# Designing a minibinder against succinate dehydrogenase assembly factor 1

The target is mitochondrial succinate dehydrogenase assembly factor 1 from Cutaneotrichosporon. Its site is a mostly helical surface where hydrophobic side chains lie among several arginines. The binder has 67 residues, forming two helices and a C-terminal tail. All structures and binding effects described here come from computer prediction, not from experiments.

Target sequence: MARTGLQKEVIELYRQGVRNAMSKAPDQRQAFLIHLRYNFHHPPLTSRDFTAVEFQIRKFRRTLEMLSQPSTQRIGLSQDMRDWWANEVERAHARATITEMKKAKAASS

Starting binder: PSPSEEEAERFMEELERRLDRAADEIERLADEGMDIIEVMKLVSEMMFKILMEMGNSEFYRLFFPPQ

The predicted pose of the binder on its target:
Amino acid sequence: MARTGLQKEVIELYRQGVRNAMSKAPDQRQAFLIHLRYNFHHPPLTSRDFTAVEFQIRKFRRTLEMLSQPSTQRIGLSQDMRDWWANEVERAHARATITEMKKAKAASS
Amino acid sequence: PSPSEEEAERFMEELERRLDRAADEIERLADEGMDIIEVMKLVSEMMFKILMEMGNSEFYRLFFPPQ
């Protein structure tokens, strides 16, 4: 029961974070999405320590509350965040290419 | 609105729809016993995968306009 509560909470927080980012002006939506994802991944969790997990979710919630304030309509991204996102995009393009080749091969089997 | 703003709004609406579907799926997996670290990884992976699938289109370039 408690595990299911945390799972549903983090899913809802992520959805709320996306909705908040989508409420921003078009030229800021990407920055908020990148910031959200970066903050979700850092620091990385390497164990199933519930104390570490709960702390990460609390920090994420607090960050989202800050970003959701009506006065917060623009954010800047650090170079680390921009670099991290660019690497994520490049890796995903490589994976998408491999996946498309596999789908085409399976469809023509 | 300008064509680029309209395209960005369409992109964001489609992104939200895909994320909602993914969130519903992940909630079902959590109800079946997926643990919190696996849920956190899956939520992040699904969002990123959705963005990459959409980013193979002109919509991606709307997020990174030339300086």
């Amino acid at each position: 029961m408690a595990r299911t509560g945390l799972q549903k909470e983090v899913i809802e927080l992520y959805r709320q974070g996306v909705r908040n980012a989508m409420s921003k002006a078009p030229d800021q939506r990407q920055a908020f999405l990148i910031h959200l994802r970066y903050n979700f991944h850092h620091p990385p969790l390497t164990s199933r320590d519930f104390t570490a997990v709960e702390f990460q979710i609390r920090k994420f919630r607090r960050t989202l509350e800050m970003l959701s304030q009506p006065s917060t309509q623009r954010i800047g991204l650090s170079q680390d965040m921009r670099d991290w996102w660019a690497n994520e995009v490049e890796r995903a393009h490589a994976r998408a290419t491999i996946t498309e080749m596999k789908k085409a091969k399976a469809a023509s089997s | 609105p300008s064509p680029s703003e309209e395209e960005a709004e369409r992109f964001m609406e489609e992104l939200e729809r895909r994320l909602d579907r993914a969130a519903d799926e992940i909630e079902r997996l959590a109800d079946e016993g997926m643990d919190i670290i696996e849920v956190m990884k899956l939520v992040s992976e699904m969002m990123f995968k959705i963005l990459m699938e959409m980013g193979n289109s002109e919509f991606y370039r709307l997020f990174f306009p030339p300086q």

Each candidate mutates the parent sequence, meaning the best binder so far, and is compared with it.

## Helix 1 and the turn into helix 2

Ala30Lys with Tyr60Leu is predicted to diminish binding. Binder Ala30, late in helix 1, rests against target Gln7, while Tyr60 in the tail has no lasting contact. The model cannot place this candidate reliably. A long lysine may crowd the spot that alanine fills, but either mutation could be responsible.

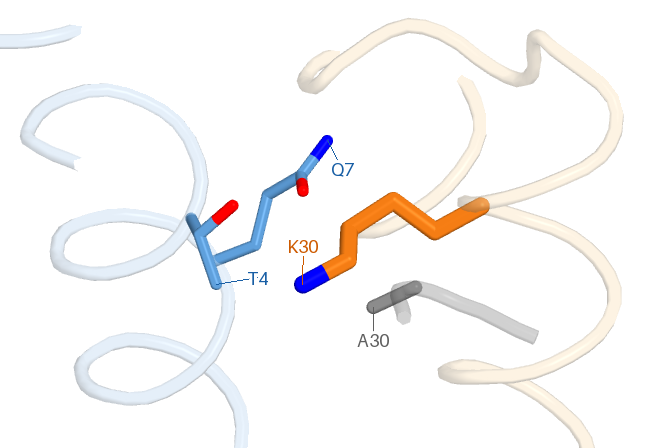
Ala30Lys near target Thr4 and Gln7, with the old side chain gray, the new one orange and target residues blue. In every panel, a dashed line is a polar contact in that particular model; only those that persist from model to model count as bonds in the text.

Glu5Ser ranks about level with the parent sequence. Neither side chain engages the target from this early position in helix 1, which probably explains the indifference. The mutation is not kept.

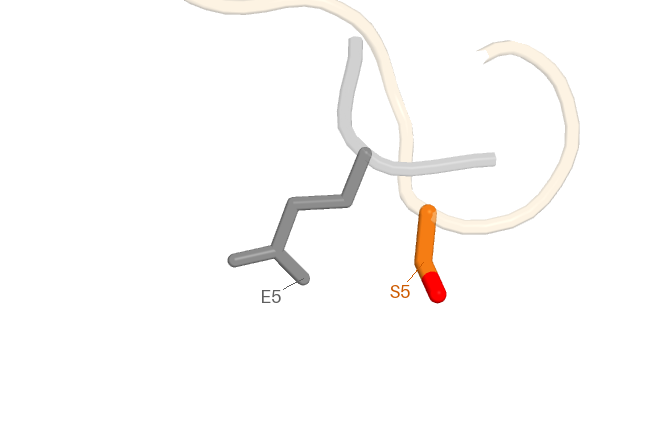
Glu5Ser, with the old binder overlaid on the new pose and no target residue close enough to draw.

With Ile36Gly, the design is expected to be a much weaker binder. Ile36 opens helix 2 and nestles among target Leu6, Gln7, Val10, Val53 and Ile57. With glycine, no dependable binding arrangement emerges. The likely cost is an emptied hydrophobic pocket, perhaps compounded by a floppier helix.

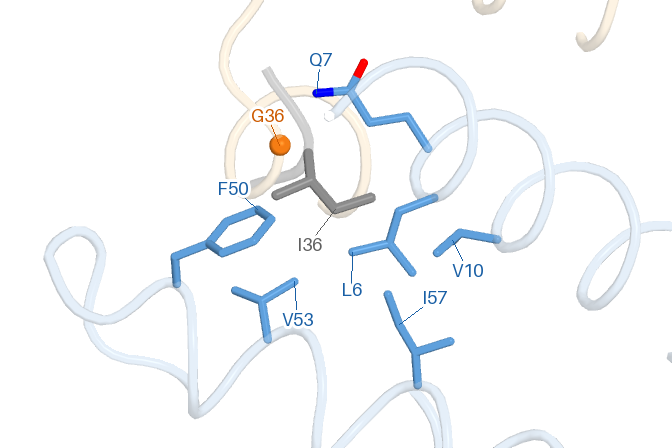
Ile36Gly among target Leu6, Gln7, Val10, Phe50, Val53 and Ile57.

Asp31Glu leaves predicted binding essentially unchanged and is set aside. At the end of helix 1, Asp31 forms a salt bridge with target Lys8, which the longer glutamate only grazes. Binder Phe48 and Met52 also lose packing on target Glu88 and Ala92, respectively. The bridge seems to contribute little.

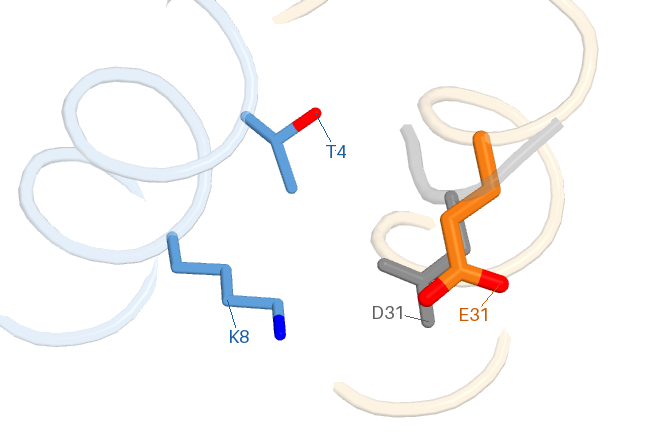
Asp31Glu beside target Thr4 and Lys8.

Combining Val39Glu and Tyr60Val makes the design less likely to bind, by the model. Val39 in helix 2 lies against target Gln7 and Ile11, and the candidate's placement is too uncertain to show new contacts. Burying a charge beside isoleucine is plausibly costly. However, both paired candidates so far remove binder Tyr60, so it may matter even without a steady contact.

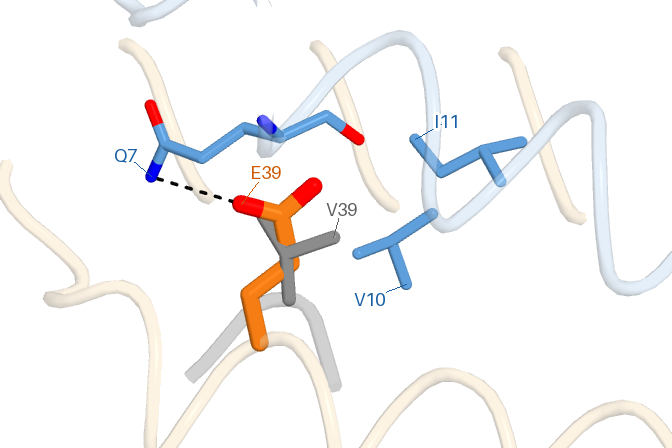
Val39Glu next to target Gln7, Val10 and Ile11.

Glu38Gln makes no real difference to the ranking. Glu38 in helix 2 only brushes target Arg48, and glutamine has no persistent partner. Elsewhere, binder Phe63 picks up target Leu33, and the bridge from binder Asp31 to target Lys8 disappears, again suggesting that it is dispensable. The starting design remains the parent sequence.

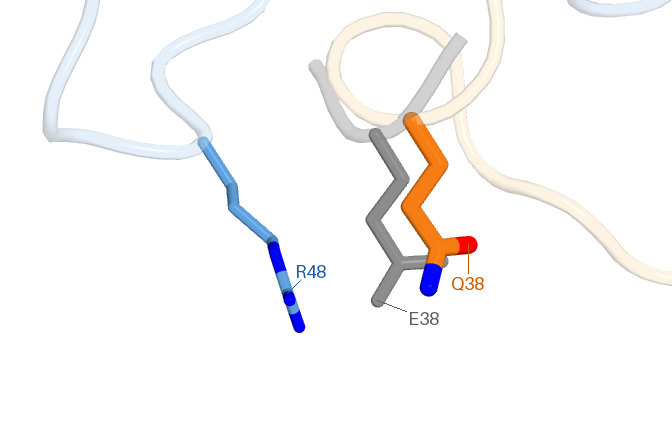
Glu38Gln near target Arg48.

## The face formed by the two helices

Glu16Ala together with Val39Ile is predicted to boost binding. In helix 1, position 16 trades a salt bridge with target Arg19 for packing against target Met22. Ile39 stays on target Gln7 but no longer meets Ile11. Binder Leu19 gains a backbone hydrogen bond to target Tyr14, Ala23 packs against that same ring, and binder Met47 reaches target Leu36.

One reading is that shortening residue 16 lets helix 1 settle more snugly, while residue 39 keeps its branched, nonpolar character. Neither mutation is isolated, and both enter the parent sequence.

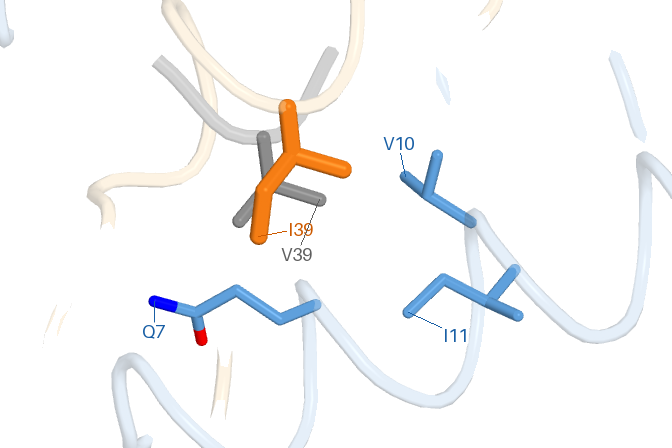
Val39Ile beside target Gln7, Val10 and Ile11.

The candidate carrying Leu15Tyr and Val43Ile ranks better and becomes the parent sequence. Leu15 in helix 1 contacts target Met22, whereas the tyrosine reaches target Leu33, which binder Met47 gives up. In helix 2, Ile43 keeps the valine's partners, target Tyr14 and Phe40. Its extra carbon may fill the space by those rings more fully, although the credit belongs to the pair.

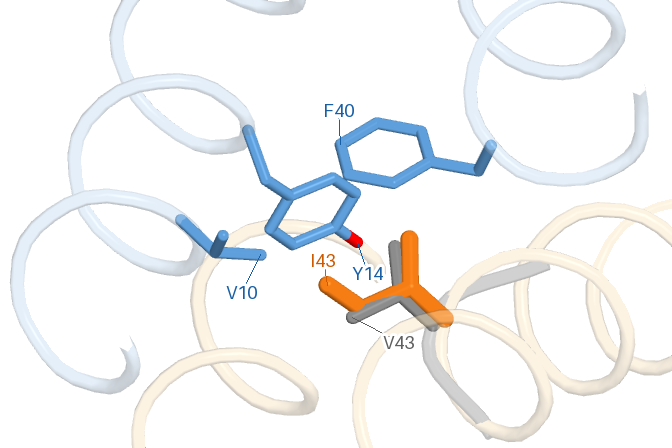
Val43Ile against target Val10, Tyr14 and Phe40.

Leu51Tyr is expected to give a stronger binder. Both side chains, late in helix 2, lie against target Trp85, and an aromatic ring may suit the flat indole better. The binder's tail also gains contacts: Tyr60 hydrogen bonds to target Gln30, Phe63 makes a backbone hydrogen bond to target Arg29, and Phe64 meets target Met22.

Meanwhile, binder Tyr15 and Ala16 leave target Leu33 and Met22, and binder Glu9 loses a salt bridge to target Arg29. Part of the benefit may therefore come indirectly, through the tail. Tyr51 is carried forward.

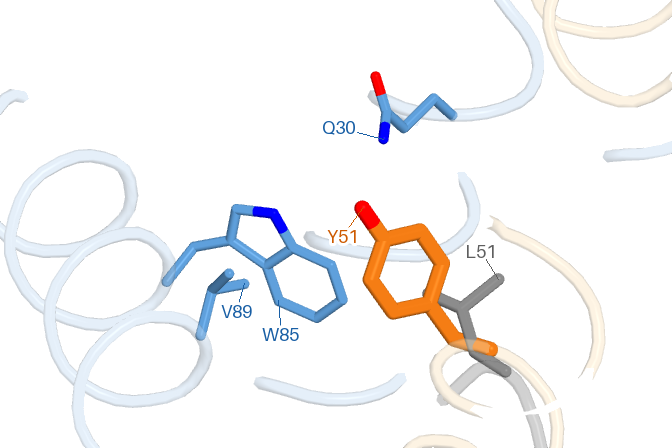
Leu51Tyr with target Gln30, Trp85 and Val89.

Ser44Asp plus Phe63Trp is far less likely to bind, by the model. Ser44, midway along helix 2, hydrogen bonds to target Arg37 and His41. Aspartate keeps the His41 bond, forms a salt bridge with Arg37, bonds to target Tyr14 and presses against Phe40. In the tail, Trp63 retains the backbone bond to target Arg29 and adds packing on it and Met22.

Those contacts look attractive, but binder Leu19 and Ala23 lose their links to target Tyr14, and binder Glu27 loses its bridge to target Arg15. A carboxylate wedged among aromatic rings may pay heavily for shedding water and may displace helix 1, though this pair alone cannot establish that.

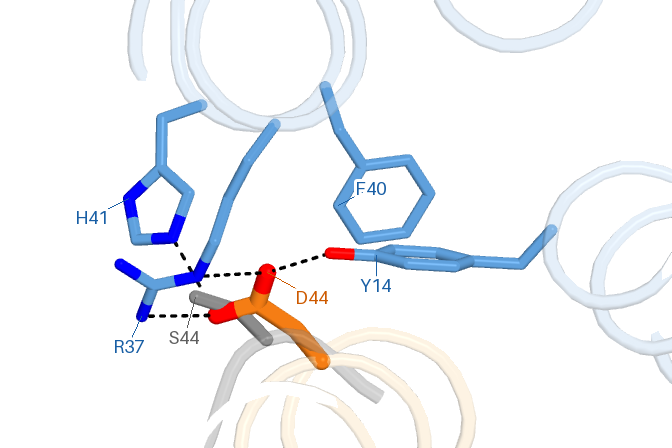
Ser44Asp among target Tyr14, Arg37, Phe40 and His41.

Tyr51Lys ranks far worse. Lysine still touches target Trp85 and adds a hydrogen bond to Gln30, but the binder shifts position. Its Phe63 loses the bond to target Arg29, and Phe64 comes away from Met22 and Arg29. Across leucine, tyrosine and lysine, this spot appears to favor a broad, uncharged side chain.

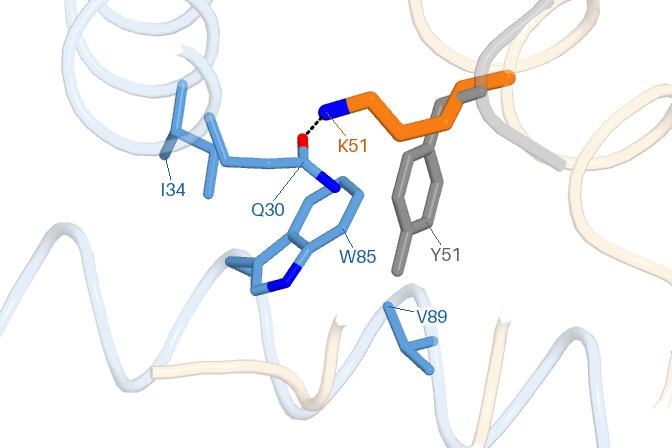
Tyr51Lys near target Gln30, Ile34, Trp85 and Val89.

## The tail and the start of helix 1

Pro65Gly is predicted to weaken binding. Pro65 in the tail sits against target Pro26 and Asp27, while glycine holds no contact. Binder Phe63 loses its bond to target Arg29 and Phe64 leaves Met22, as binder Tyr15 moves onto target Met22, Gln30 and Leu33. Proline probably supplies both a packing surface and stiffness.

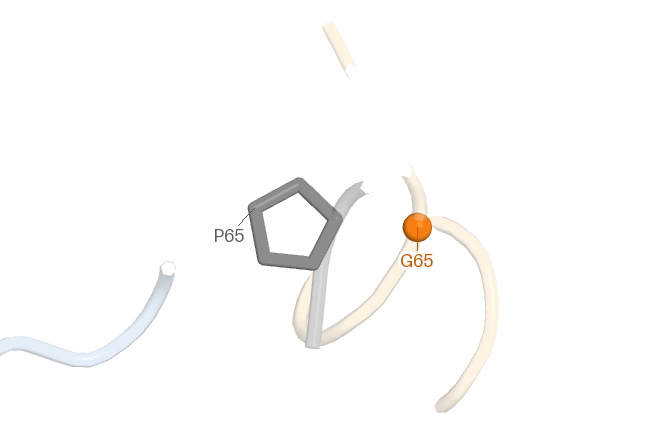
Pro65Gly, with the old binder superimposed on the new pose and no target residue within drawing range.

Pairing Pro65Gly with Gln67Asn also ranks worse than the parent sequence. The binder's terminal glutamine only skims target Asp27 and Gln28, and neither new residue engages the target. Binder Phe63 and Phe64 suffer the same losses as before, so the glycine could account for the result, with no evident rescue by asparagine.

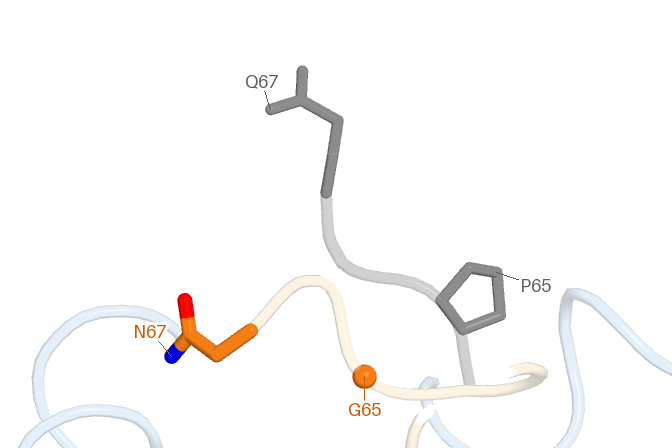
Gln67Asn and Pro65Gly, with the old binder overlaid on the new pose and no target residue near enough to show.

On its own, Phe63Trp yields what is expected to be a weaker binder. The backbone bond to target Arg29 gives way to a glancing touch on Pro26. Binder Phe64 loses target Met22 and Arg29, and binder Pro65 loses target Pro26, so the larger ring may unseat its neighbors. The drop is smaller than with Ser44Asp present, suggesting that the aspartate adds a penalty of its own.

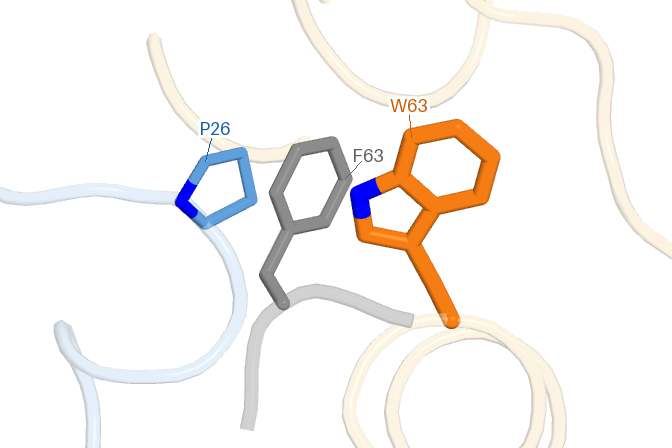
Phe63Trp near target Pro26, with the old binder laid over the new pose.

By the model, Arg10Glu makes binding less likely. This helix 1 position has no stable target contact with either residue, so direct contacts do not explain the result. Binder Phe63 and Phe64 again lose their links to target Arg29 and Met22, while Tyr15 and Ala16 return to target Leu33 and Met22. The charge reversal may act through the binder's own structure.

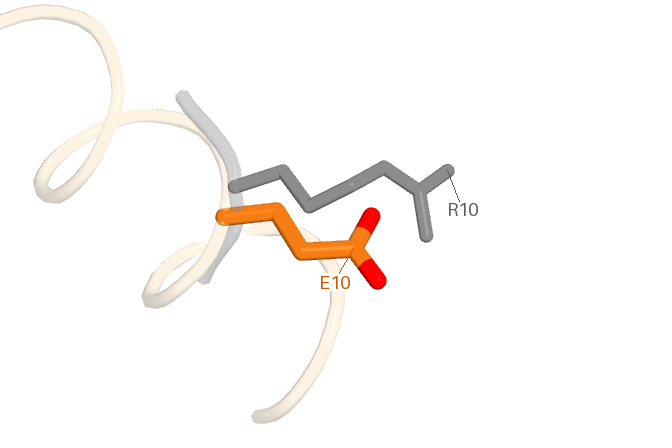
Arg10Glu, with the old binder superimposed on the new pose and no target residue close enough to draw.

## Contacts at the turn and the tail

Glu27Met with Ile36Leu is predicted to diminish binding sharply. Glu27 in helix 1 both packs against target Ile11 and forms a salt bridge with Arg15. Methionine keeps Ile11 and touches target Lys8, but cannot make the bridge. Leu36 meets the same pocket residues as isoleucine, yet nearby binder Ala30 and Asp35 lose target Gln7 and Arg48. Binder Tyr60 also loses its bond to target Gln30. The missing charge, the altered branching in the pocket, or both could be responsible.

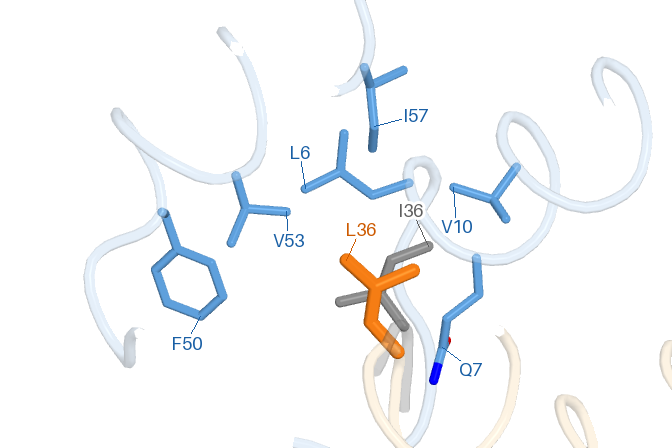
Ile36Leu among target Leu6, Gln7, Val10, Phe50, Val53 and Ile57.

Pro66Leu ranks worse. The tail proline makes only marginal contact with target Asp27, and leucine finds no steady partner. Binder Phe63 and Phe64 again release target Arg29 and Met22, respectively. Proline may help hold the tail's shape, though Arg10Glu causes similar losses from far along the chain, so they are not specific evidence.

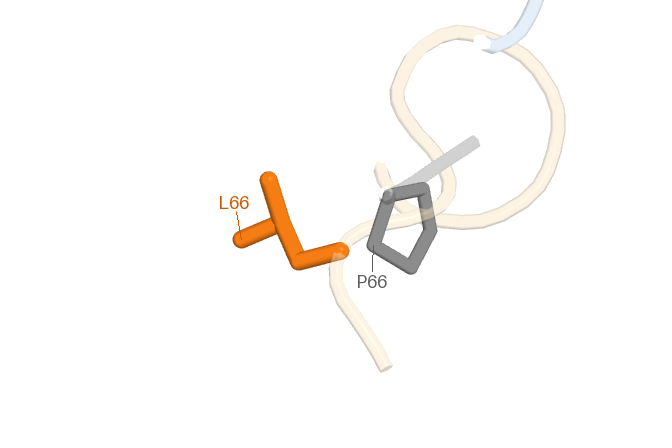
Pro66Leu, with no target residue near enough to be shown.

Asp35Val and Ile37Leu together are expected to make a weaker binder. Asp35, in the turn between the helices, pairs with target Arg48, whereas valine just grazes target Gln7. Leu37 in helix 2 keeps the isoleucine's contacts with target Leu45 and Val53 and adds Thr46 and Ser47. However, binder Met40 leaves target Leu45, and binder Tyr60 and Phe63 lose their hydrogen bonds. The added packing may not repay these losses and the missing salt bridge, but the mutations cannot be judged separately.

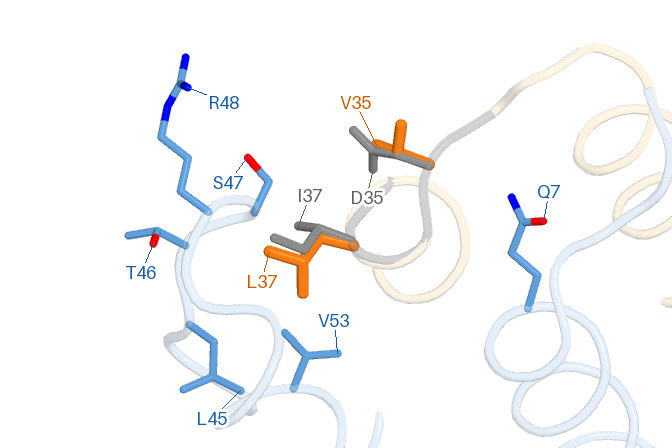
Ile37Leu and Asp35Val with target Gln7, Leu45, Thr46, Ser47, Arg48 and Val53.

## The whole interface

The best design is the candidate that introduces Leu51Tyr, and it also carries Leu15Tyr, Glu16Ala, Val39Ile and Val43Ile. It ranks far better than the starting design, with a confidently predicted interface.

Final binder: PSPSEEEAERFMEEYARRLDRAADEIERLADEGMDIIEIMKLISEMMFKIYMEMGNSEFYRLFFPPQ

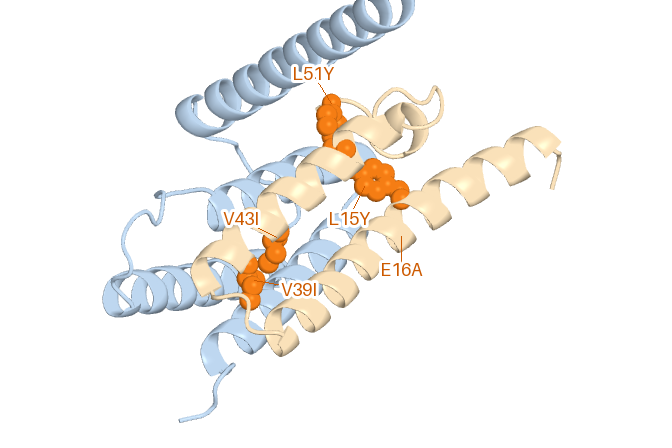
The final complex, with the target pale blue, the binder pale orange and side chains that differ from the start as orange spheres.

The predictions favor a hydrophobic stripe along binder helix 2. Ile36 fills the pocket around target Leu6, Val10, Val53 and Ile57, with branched, nonpolar residues nearby at binder positions 37 and 39. Binder Met40, Ile43 and Met47 cover the region around target Tyr14 and Phe40, while aromatic Phe48 and Tyr51 meet target Trp85.

Polar contacts complement that stripe. Binder Asp20, Asp24 and Glu27 pair with target Arg15, binder Asp35 with target Arg48, and the small, neutral binder Ser44 with target Arg37 and His41. Binder positions 16, 23 and 30 are alanines in the favored design. The tail ranks best with Tyr60, Phe63, Phe64 and both prolines intact, lying along the target from Met22 to Gln30.

The modelled results argue against glycine at binder position 36 or 65, lysine at 51, tryptophan at 63, leucine at 66 and glutamate at 10. With less certainty, because the mutations come in pairs, they also discourage charges at 30, 39 and 44 and removing the acids at 27 and 35.